Mutating an antibody Fv against a DUF3102 domain-containing protein

The target is a DUF3102 domain-containing protein, or possibly one domain of it: MVKNADGLDLDALLDQIEKEMKQAPEQKQWAMNHCLAEIGIRHPEFRKRAIGIGERLAVLIDYPASPGCTPPYAPVWITEMVRRREETGRP

The starting binder is an antibody Fv with heavy and light variable domains: VH: EVQLVESGGGLVQPGGSLRLSCAASGYTFIIYYINWVRQAPGKGLEWVGRIYPKDGNTQYSGKFKGRFTISADTSKNTAYLQMNSLRAEDTAVYYCARSGYLDYPEIDVWGQGTLVTVSS VL: DIQMTQSPSSLSASVGDRVTITCRSSQSVLYSNGINYLEWYQQKPGKAPKLLIYKASTLESGVPSRFSGSGSGTDFTLTISSLQPEDFATYYCFQDLSLPYTFGQGTKVEIK

The site is mostly helical, taking in target R47, K48, I51, E55 and much of the stretch from P75 to E86, with Y73, R90 and P91 in loops. Numbering is sequential along each chain, and binder residues are marked heavy or light. Each variant is compared with the parent sequence, the best design up to that point. All structures and binding effects here come from computation, not measurement.

Variant 1. How does heavy Y32M/light Y101H alter predicted recognition of the target? Result: Recognition worsens sharply. Heavy Y32, in CDR-H1, hydrogen-bonds to target E55 and rests against it, while light Y101 only grazes target P91. Methionine has no hydroxyl to offer the carboxylate, a plausible cost, but the variant cannot be placed reliably enough to show new contacts.

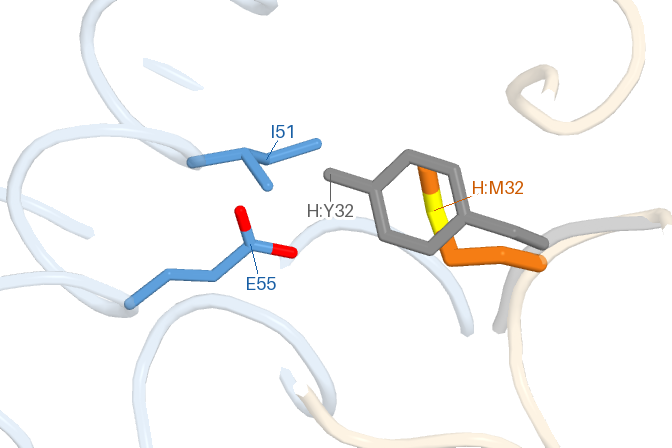
Heavy Y32M near target I51 and E55, with the old side chain gray, the new one orange and target residues blue. These views use one predicted model apiece and draw its polar contacts as dashes; the text counts only contacts that most of the models share.

Variant 2. With light Y37V/Y54R, is predicted binding tightened or loosened? Result: Loosened, by the look of it. Light Y37, in CDR-L1, lies against target R90, and framework residue light Y54 brushes target K48. The pose becomes uncertain. Valine may be too short to reach R90, and arginine may repel the lysine.

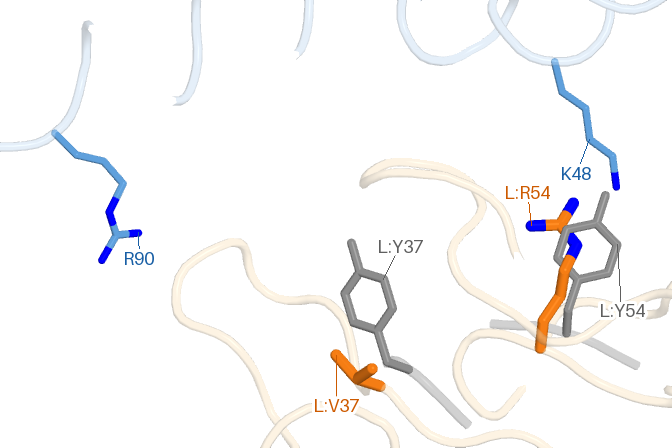
Light Y37V/Y54R with target K48 and R90.

Variant 3. Is binding expected to be gained or reduced with heavy Y32N/light Y101V? Result: Reduced. No dependable pose emerges. Asparagine can donate a hydrogen bond but is much shorter than tyrosine, so target E55 may require reach as well as polarity. Light Y101 changes again too, which keeps the blame from settling on heavy Y32N.

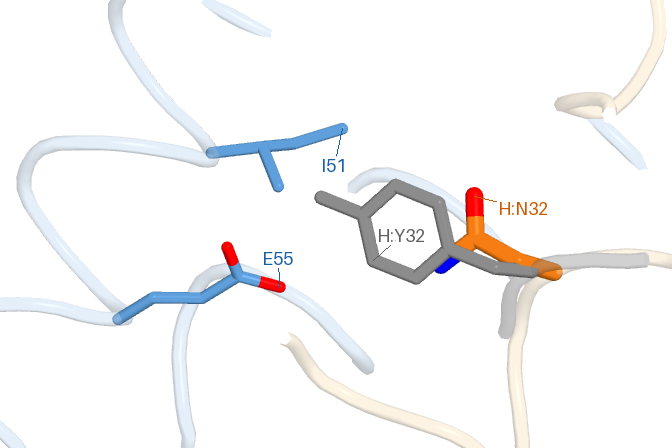
Heavy Y32N with target I51 and E55.

Variant 4. Could heavy Y101G/L102T weaken the modelled interaction? Result: Unlikely; it should strengthen it. In CDR-H3, heavy Y101 lies against target R83, whereas glycine hydrogen-bonds to it through the backbone. Heavy L102 touches target E86 and makes a backbone hydrogen bond to R90; threonine instead nestles against R47, T79 and V82. Heavy Y52 gains a hydrogen bond to target E80, while heavy Y104 leaves target I51. Smaller residues may let the loop settle against the helices. This becomes the parent sequence.

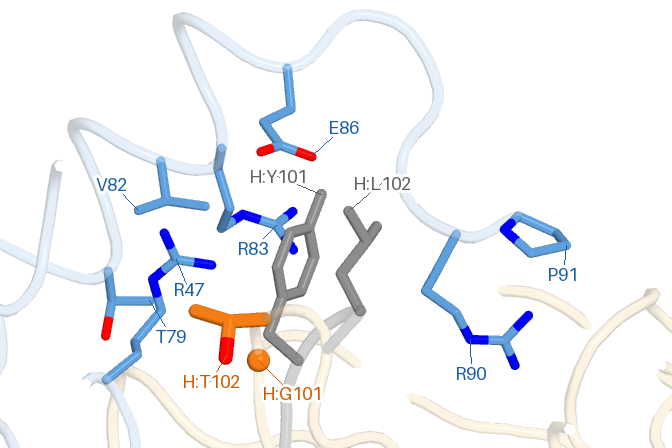
Heavy Y101G/L102T with target R47, T79, V82, R83, E86, R90 and P91.

Variant 5. Can heavy R50V/T102I be regarded as beneficial for predicted engagement? Result: No, it is strongly detrimental. Heavy I102 keeps target V82 and meets R83, but gives up R47 and T79. In CDR-H2, heavy R50 skims target P91, and valine makes no lasting contact. Either the altered packing or a loss of structural support from the arginine could be responsible.

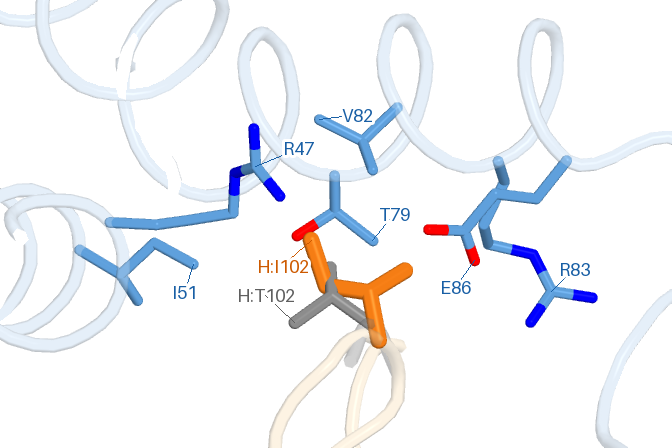
Heavy T102I with target R47, I51, T79, V82, R83 and E86.

Variant 6. In the computational model, does heavy I31L/light D96W tighten or loosen the complex? Result: It loosens the complex greatly. Heavy I31, in CDR-H1, sits on the largely nonpolar patch of target P75, V76 and T79; light D96, in CDR-L3, hardly reaches target R90. The new arrangement is unresolved. Leucine's different branching may fit the patch poorly, or tryptophan may crowd neighbouring loops.

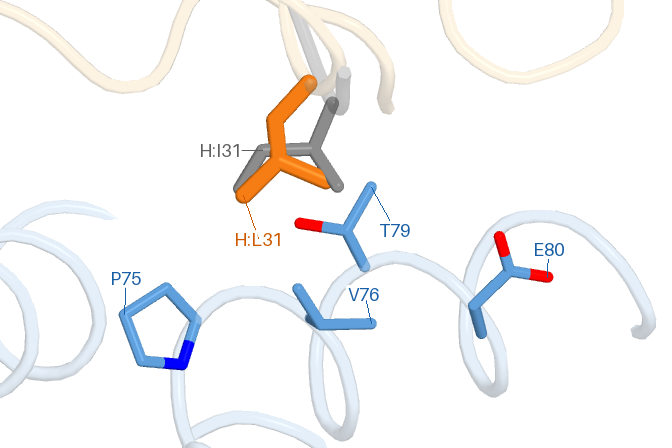
Heavy I31L with target P75, V76, T79 and E80.

Variant 7. How does heavy Y52Q/Y104R alter modelled recognition? Result: Recognition becomes much worse. Heavy Y52, in CDR-H2, hydrogen-bonds to target E80 and leans on R83, while heavy Y104 leans on target K48. The variant finds no convincing position. Glutamine lacks a flat ring to lay against R83, and arginine would bring positive charge up to K48, so both mutations are suspect.

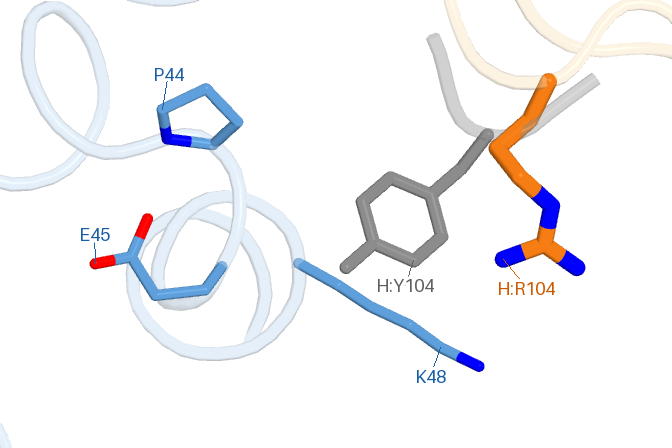
Heavy Y104R with target P44, E45 and K48.

Variant 8. With heavy T28F/Y52F, is predicted binding tightened or loosened? Result: Loosened considerably, it appears. Heavy T28, in CDR-H1, hydrogen-bonds to target E55 and Y73, with its backbone also bonding to E55. Both mutations remove a hydroxyl, including the one heavy Y52 offers target E80. Lost hydrogen bonds and added bulk at heavy 28 are likely causes, though the pose is too doubtful to confirm them.

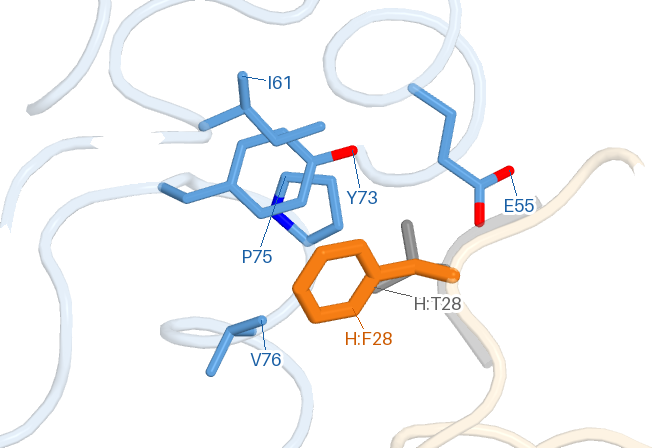
Heavy T28F with target E55, I61, Y73, P75 and V76.

Variant 9. Is predicted binding gained or reduced with heavy T102W/light S98V? Result: Greatly reduced. Heavy T102 fits against target R47, T79 and V82, and light S98 has no regular target contact. The binder can no longer be positioned with confidence. Tryptophan's double ring may not fit here, although valine could also disturb CDR-L3.

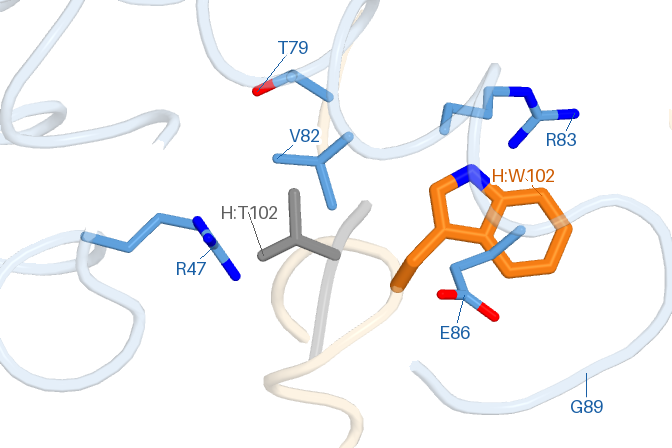
Heavy T102W with target R47, T79, V82, R83, E86 and G89.

Variant 10. Could heavy Y27F/T102F weaken the predicted interaction? Result: Unlikely; it should strengthen it. Heavy 27 just brushes target E55 with either ring. Heavy F102 gives up threonine's packing and only grazes target E86, but the binder shifts, bringing heavy D103 onto target P44 and heavy Y104 onto R47 and I51. Any benefit seems to come from this repositioning, since the mutated residues' own contacts do not explain it. Both mutations enter the parent sequence.

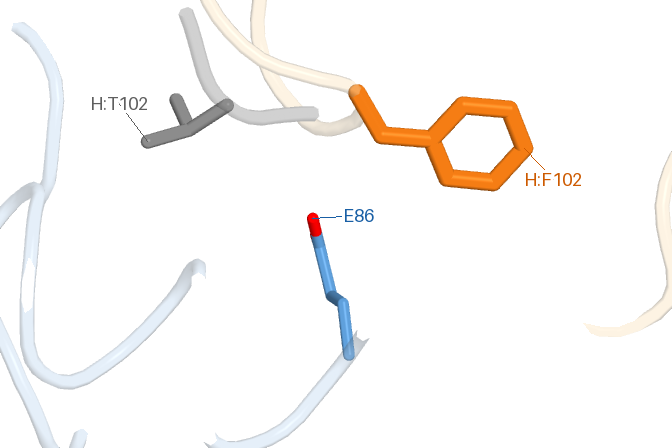
Heavy T102F near target E86, with the old binder laid onto the new pose.

Variant 11. Can heavy T28A/D108E be regarded as beneficial for modelled engagement? Result: No, it is detrimental. Alanine loses the hydrogen bonds of heavy T28 to target E55 and Y73, and merely skims Y73 and V76. Heavy E108, in CDR-H3, loses aspartate's salt bridge to target K48 despite keeping the charge, which suggests that length matters. Light E60 picks up a bridge to K48, while heavy D103 leaves target P44.

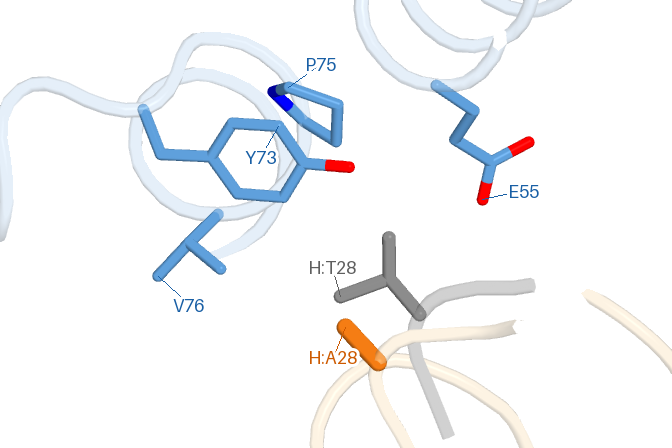
Heavy T28A with target E55, Y73, P75 and V76.

Variant 12. In the computational model, does heavy F27N/I30W tighten or loosen the complex? Result: It loosens the complex markedly. Heavy N27 moves from the edge of target E55 onto I61, and heavy 30 has no stable contact before or after. Light E60 gains a salt bridge to target K48, but heavy T28, though unmutated, loses its hydrogen bonds and packing with E55. The mutations may reshape CDR-H1 and displace this anchor.

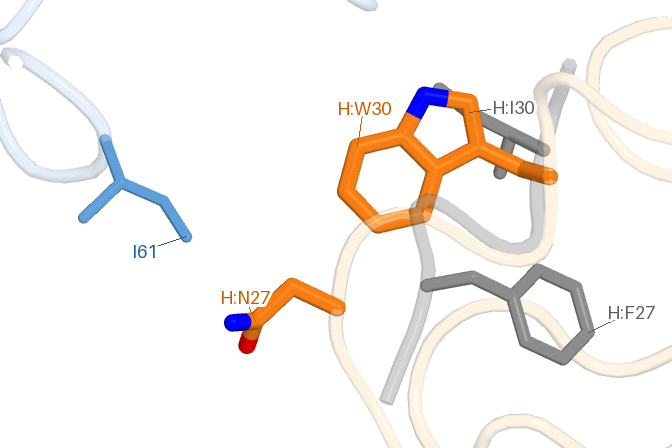
Heavy F27N/I30W near target I61, with the old binder laid onto the new pose.

Variant 13. How does light Y54I/D96G alter predicted recognition? Result: Recognition improves. Neither position holds a steady target contact before or after, so the effect is presumably indirect. The binder shifts: heavy F102 settles onto target R47 and I51, and the heavy G101 backbone bonds to R83 again. In exchange, heavy D103 loses target P44 and its salt bridge to R47, and heavy Y104 leaves R47. This becomes the parent sequence.

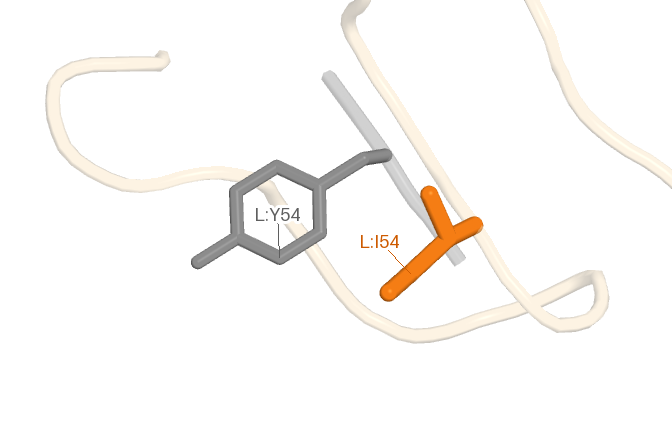
Light Y54I, with no target residue close enough to be drawn.

Variant 14. With heavy F102Y/E106Q, is modelled binding tightened or loosened? Result: Much loosened, by the look of it. Heavy F102 lies among target R47, I51, T79 and V82; tyrosine keeps these contacts except T79, and its hydroxyl may sit poorly in largely nonpolar surroundings. Neutral heavy Q106 loses glutamate's salt bridge to target K48 and scarcely touches it. Either change could account for the drop.

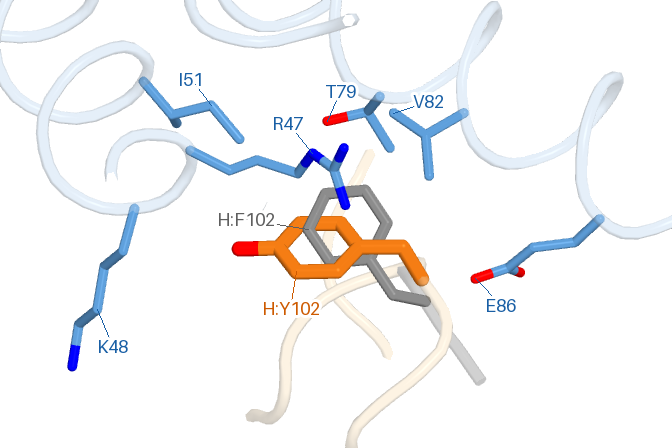
Heavy F102Y with target R47, K48, I51, T79, V82 and E86.

Variant 15. Is binding expected to be gained or reduced with heavy I31P/light Y37S? Result: Sharply reduced. Light Y37 has no regular contact in this parent sequence, whereas heavy I31 still covers target P75, V76 and T79. Proline may cover less of that patch and distort CDR-H1, but no trustworthy pose is available to check this.

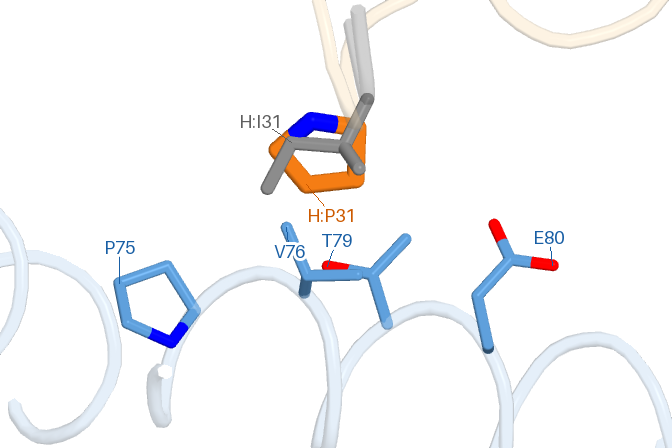
Heavy I31P with target P75, V76, T79 and E80, the variant laid onto the earlier design's pose.

Variant 16. Could heavy F27Y/G101Y weaken the predicted interaction? Result: Yes, it likely weakens it a great deal. Both positions revert to their starting residues. Heavy 27 still only brushes target E55, but heavy Y101 trades the backbone hydrogen bond to R83 for packing. Heavy Y33 also loses its hydrogen bond to R83, and heavy D103 its backbone bond and packing with target E86. As in variant 4, glycine seems to permit a closer approach, though its effect is never isolated.

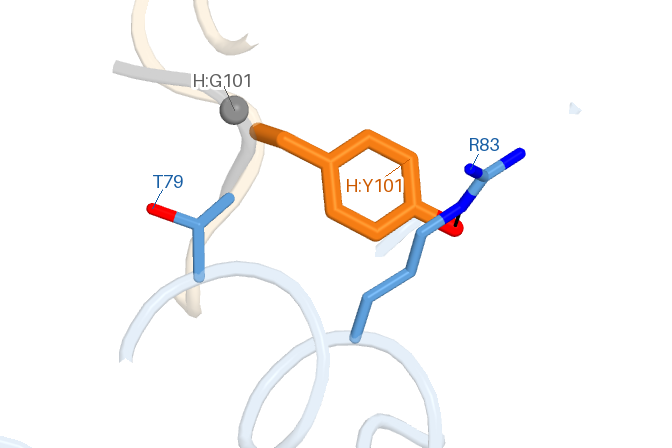
Heavy G101Y with target T79 and R83.

Variant 17. Can heavy D103Y/light L97Q be regarded as beneficial for predicted engagement? Result: No, it is detrimental. Heavy D103 rests against target E86, bringing like charges together. Tyrosine removes that repulsion, keeps the backbone hydrogen bond to E86, and swaps packing there for packing and a hydrogen bond with R90. Light 97 has no consistent contact either way. These seemingly favorable contacts leave the decline unexplained.

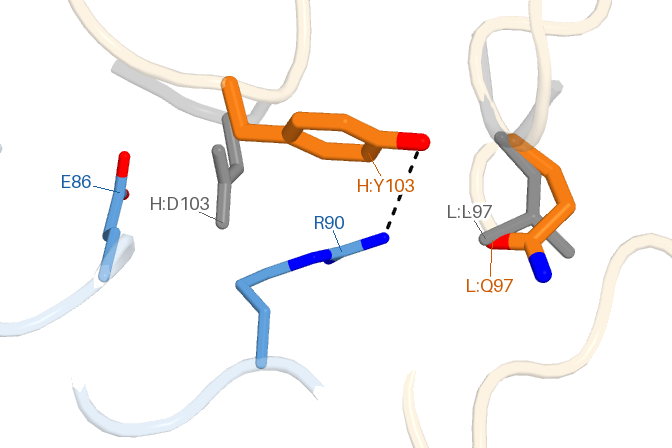
Heavy D103Y/light L97Q with target E86 and R90.

Variant 18. In the computational model, does heavy F27Q/Y32Q tighten or loosen the complex? Result: It loosens the complex severely. Heavy F27 sits at the fringe of target E55, while heavy Y32 hydrogen-bonds to it and lies against it. The variant has no settled pose. Flexible glutamines may neither support CDR-H1 nor hold E55 as the rings do.

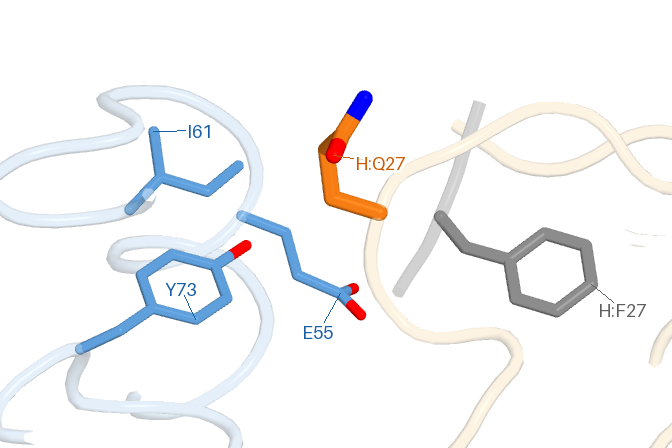
Heavy F27Q with target E55, I61 and Y73, the variant laid onto the earlier design's pose.

The best design is variant 13, carrying heavy Y27F/Y101G/L102F and light Y54I/D96G relative to the start. It has a confidently modelled interface and is predicted to bind far better than the starting Fv: VH: EVQLVESGGGLVQPGGSLRLSCAASGFTFIIYYINWVRQAPGKGLEWVGRIYPKDGNTQYSGKFKGRFTISADTSKNTAYLQMNSLRAEDTAVYYCARSGGFDYPEIDVWGQGTLVTVSS VL: DIQMTQSPSSLSASVGDRVTITCRSSQSVLYSNGINYLEWYQQKPGKAPKLLIIKASTLESGVPSRFSGSGSGTDFTLTISSLQPEDFATYYCFQGLSLPYTFGQGTKVEIK

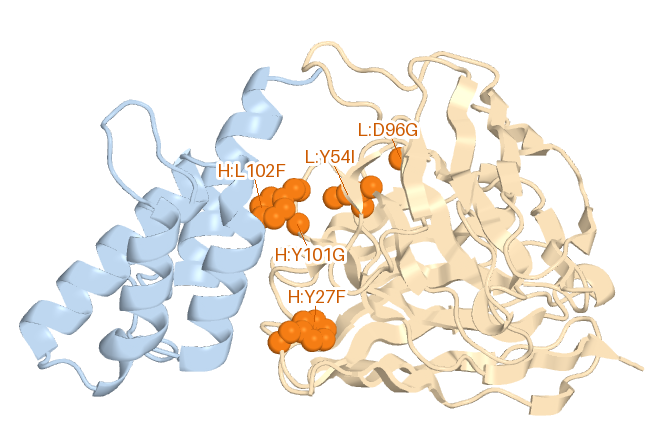
The whole final complex, with the target pale blue, the binder pale orange and side chains that differ from the start as orange spheres.

What does this target want from a binder? Mutations always come in pairs here, so single-position preferences are inferences, but the predictions favor an interface carried mainly by the heavy chain. In CDR-H1, they favor the hydroxyls of heavy T28 and Y32 at target E55, with T28 also bonding to Y73, and the branched, nonpolar heavy I31 on target P75, V76 and T79. An aromatic residue at heavy 27 seems to support this loop.

Around target R83, they favor hydrogen bonds from heavy Y33 and the backbone of a small heavy G101, a salt bridge from heavy D55, and the ring of heavy Y52, whose hydroxyl reaches target E80. Target R47, I51, T79 and V82 suit phenylalanine at heavy 102. Target K48 suits acidic partners, namely heavy E106, heavy D108 and light E60, while light Y31 rests against target R90.

The predictions argue against stripping the hydroxyls that face target E55 and E80, neutralising an acid or adding positive charge near K48, restoring bulk at heavy 101, or enlarging heavy 102 beyond phenylalanine. They also favor judging a mutation by the whole pose, since an added contact can accompany a worse design and residues away from the target can help.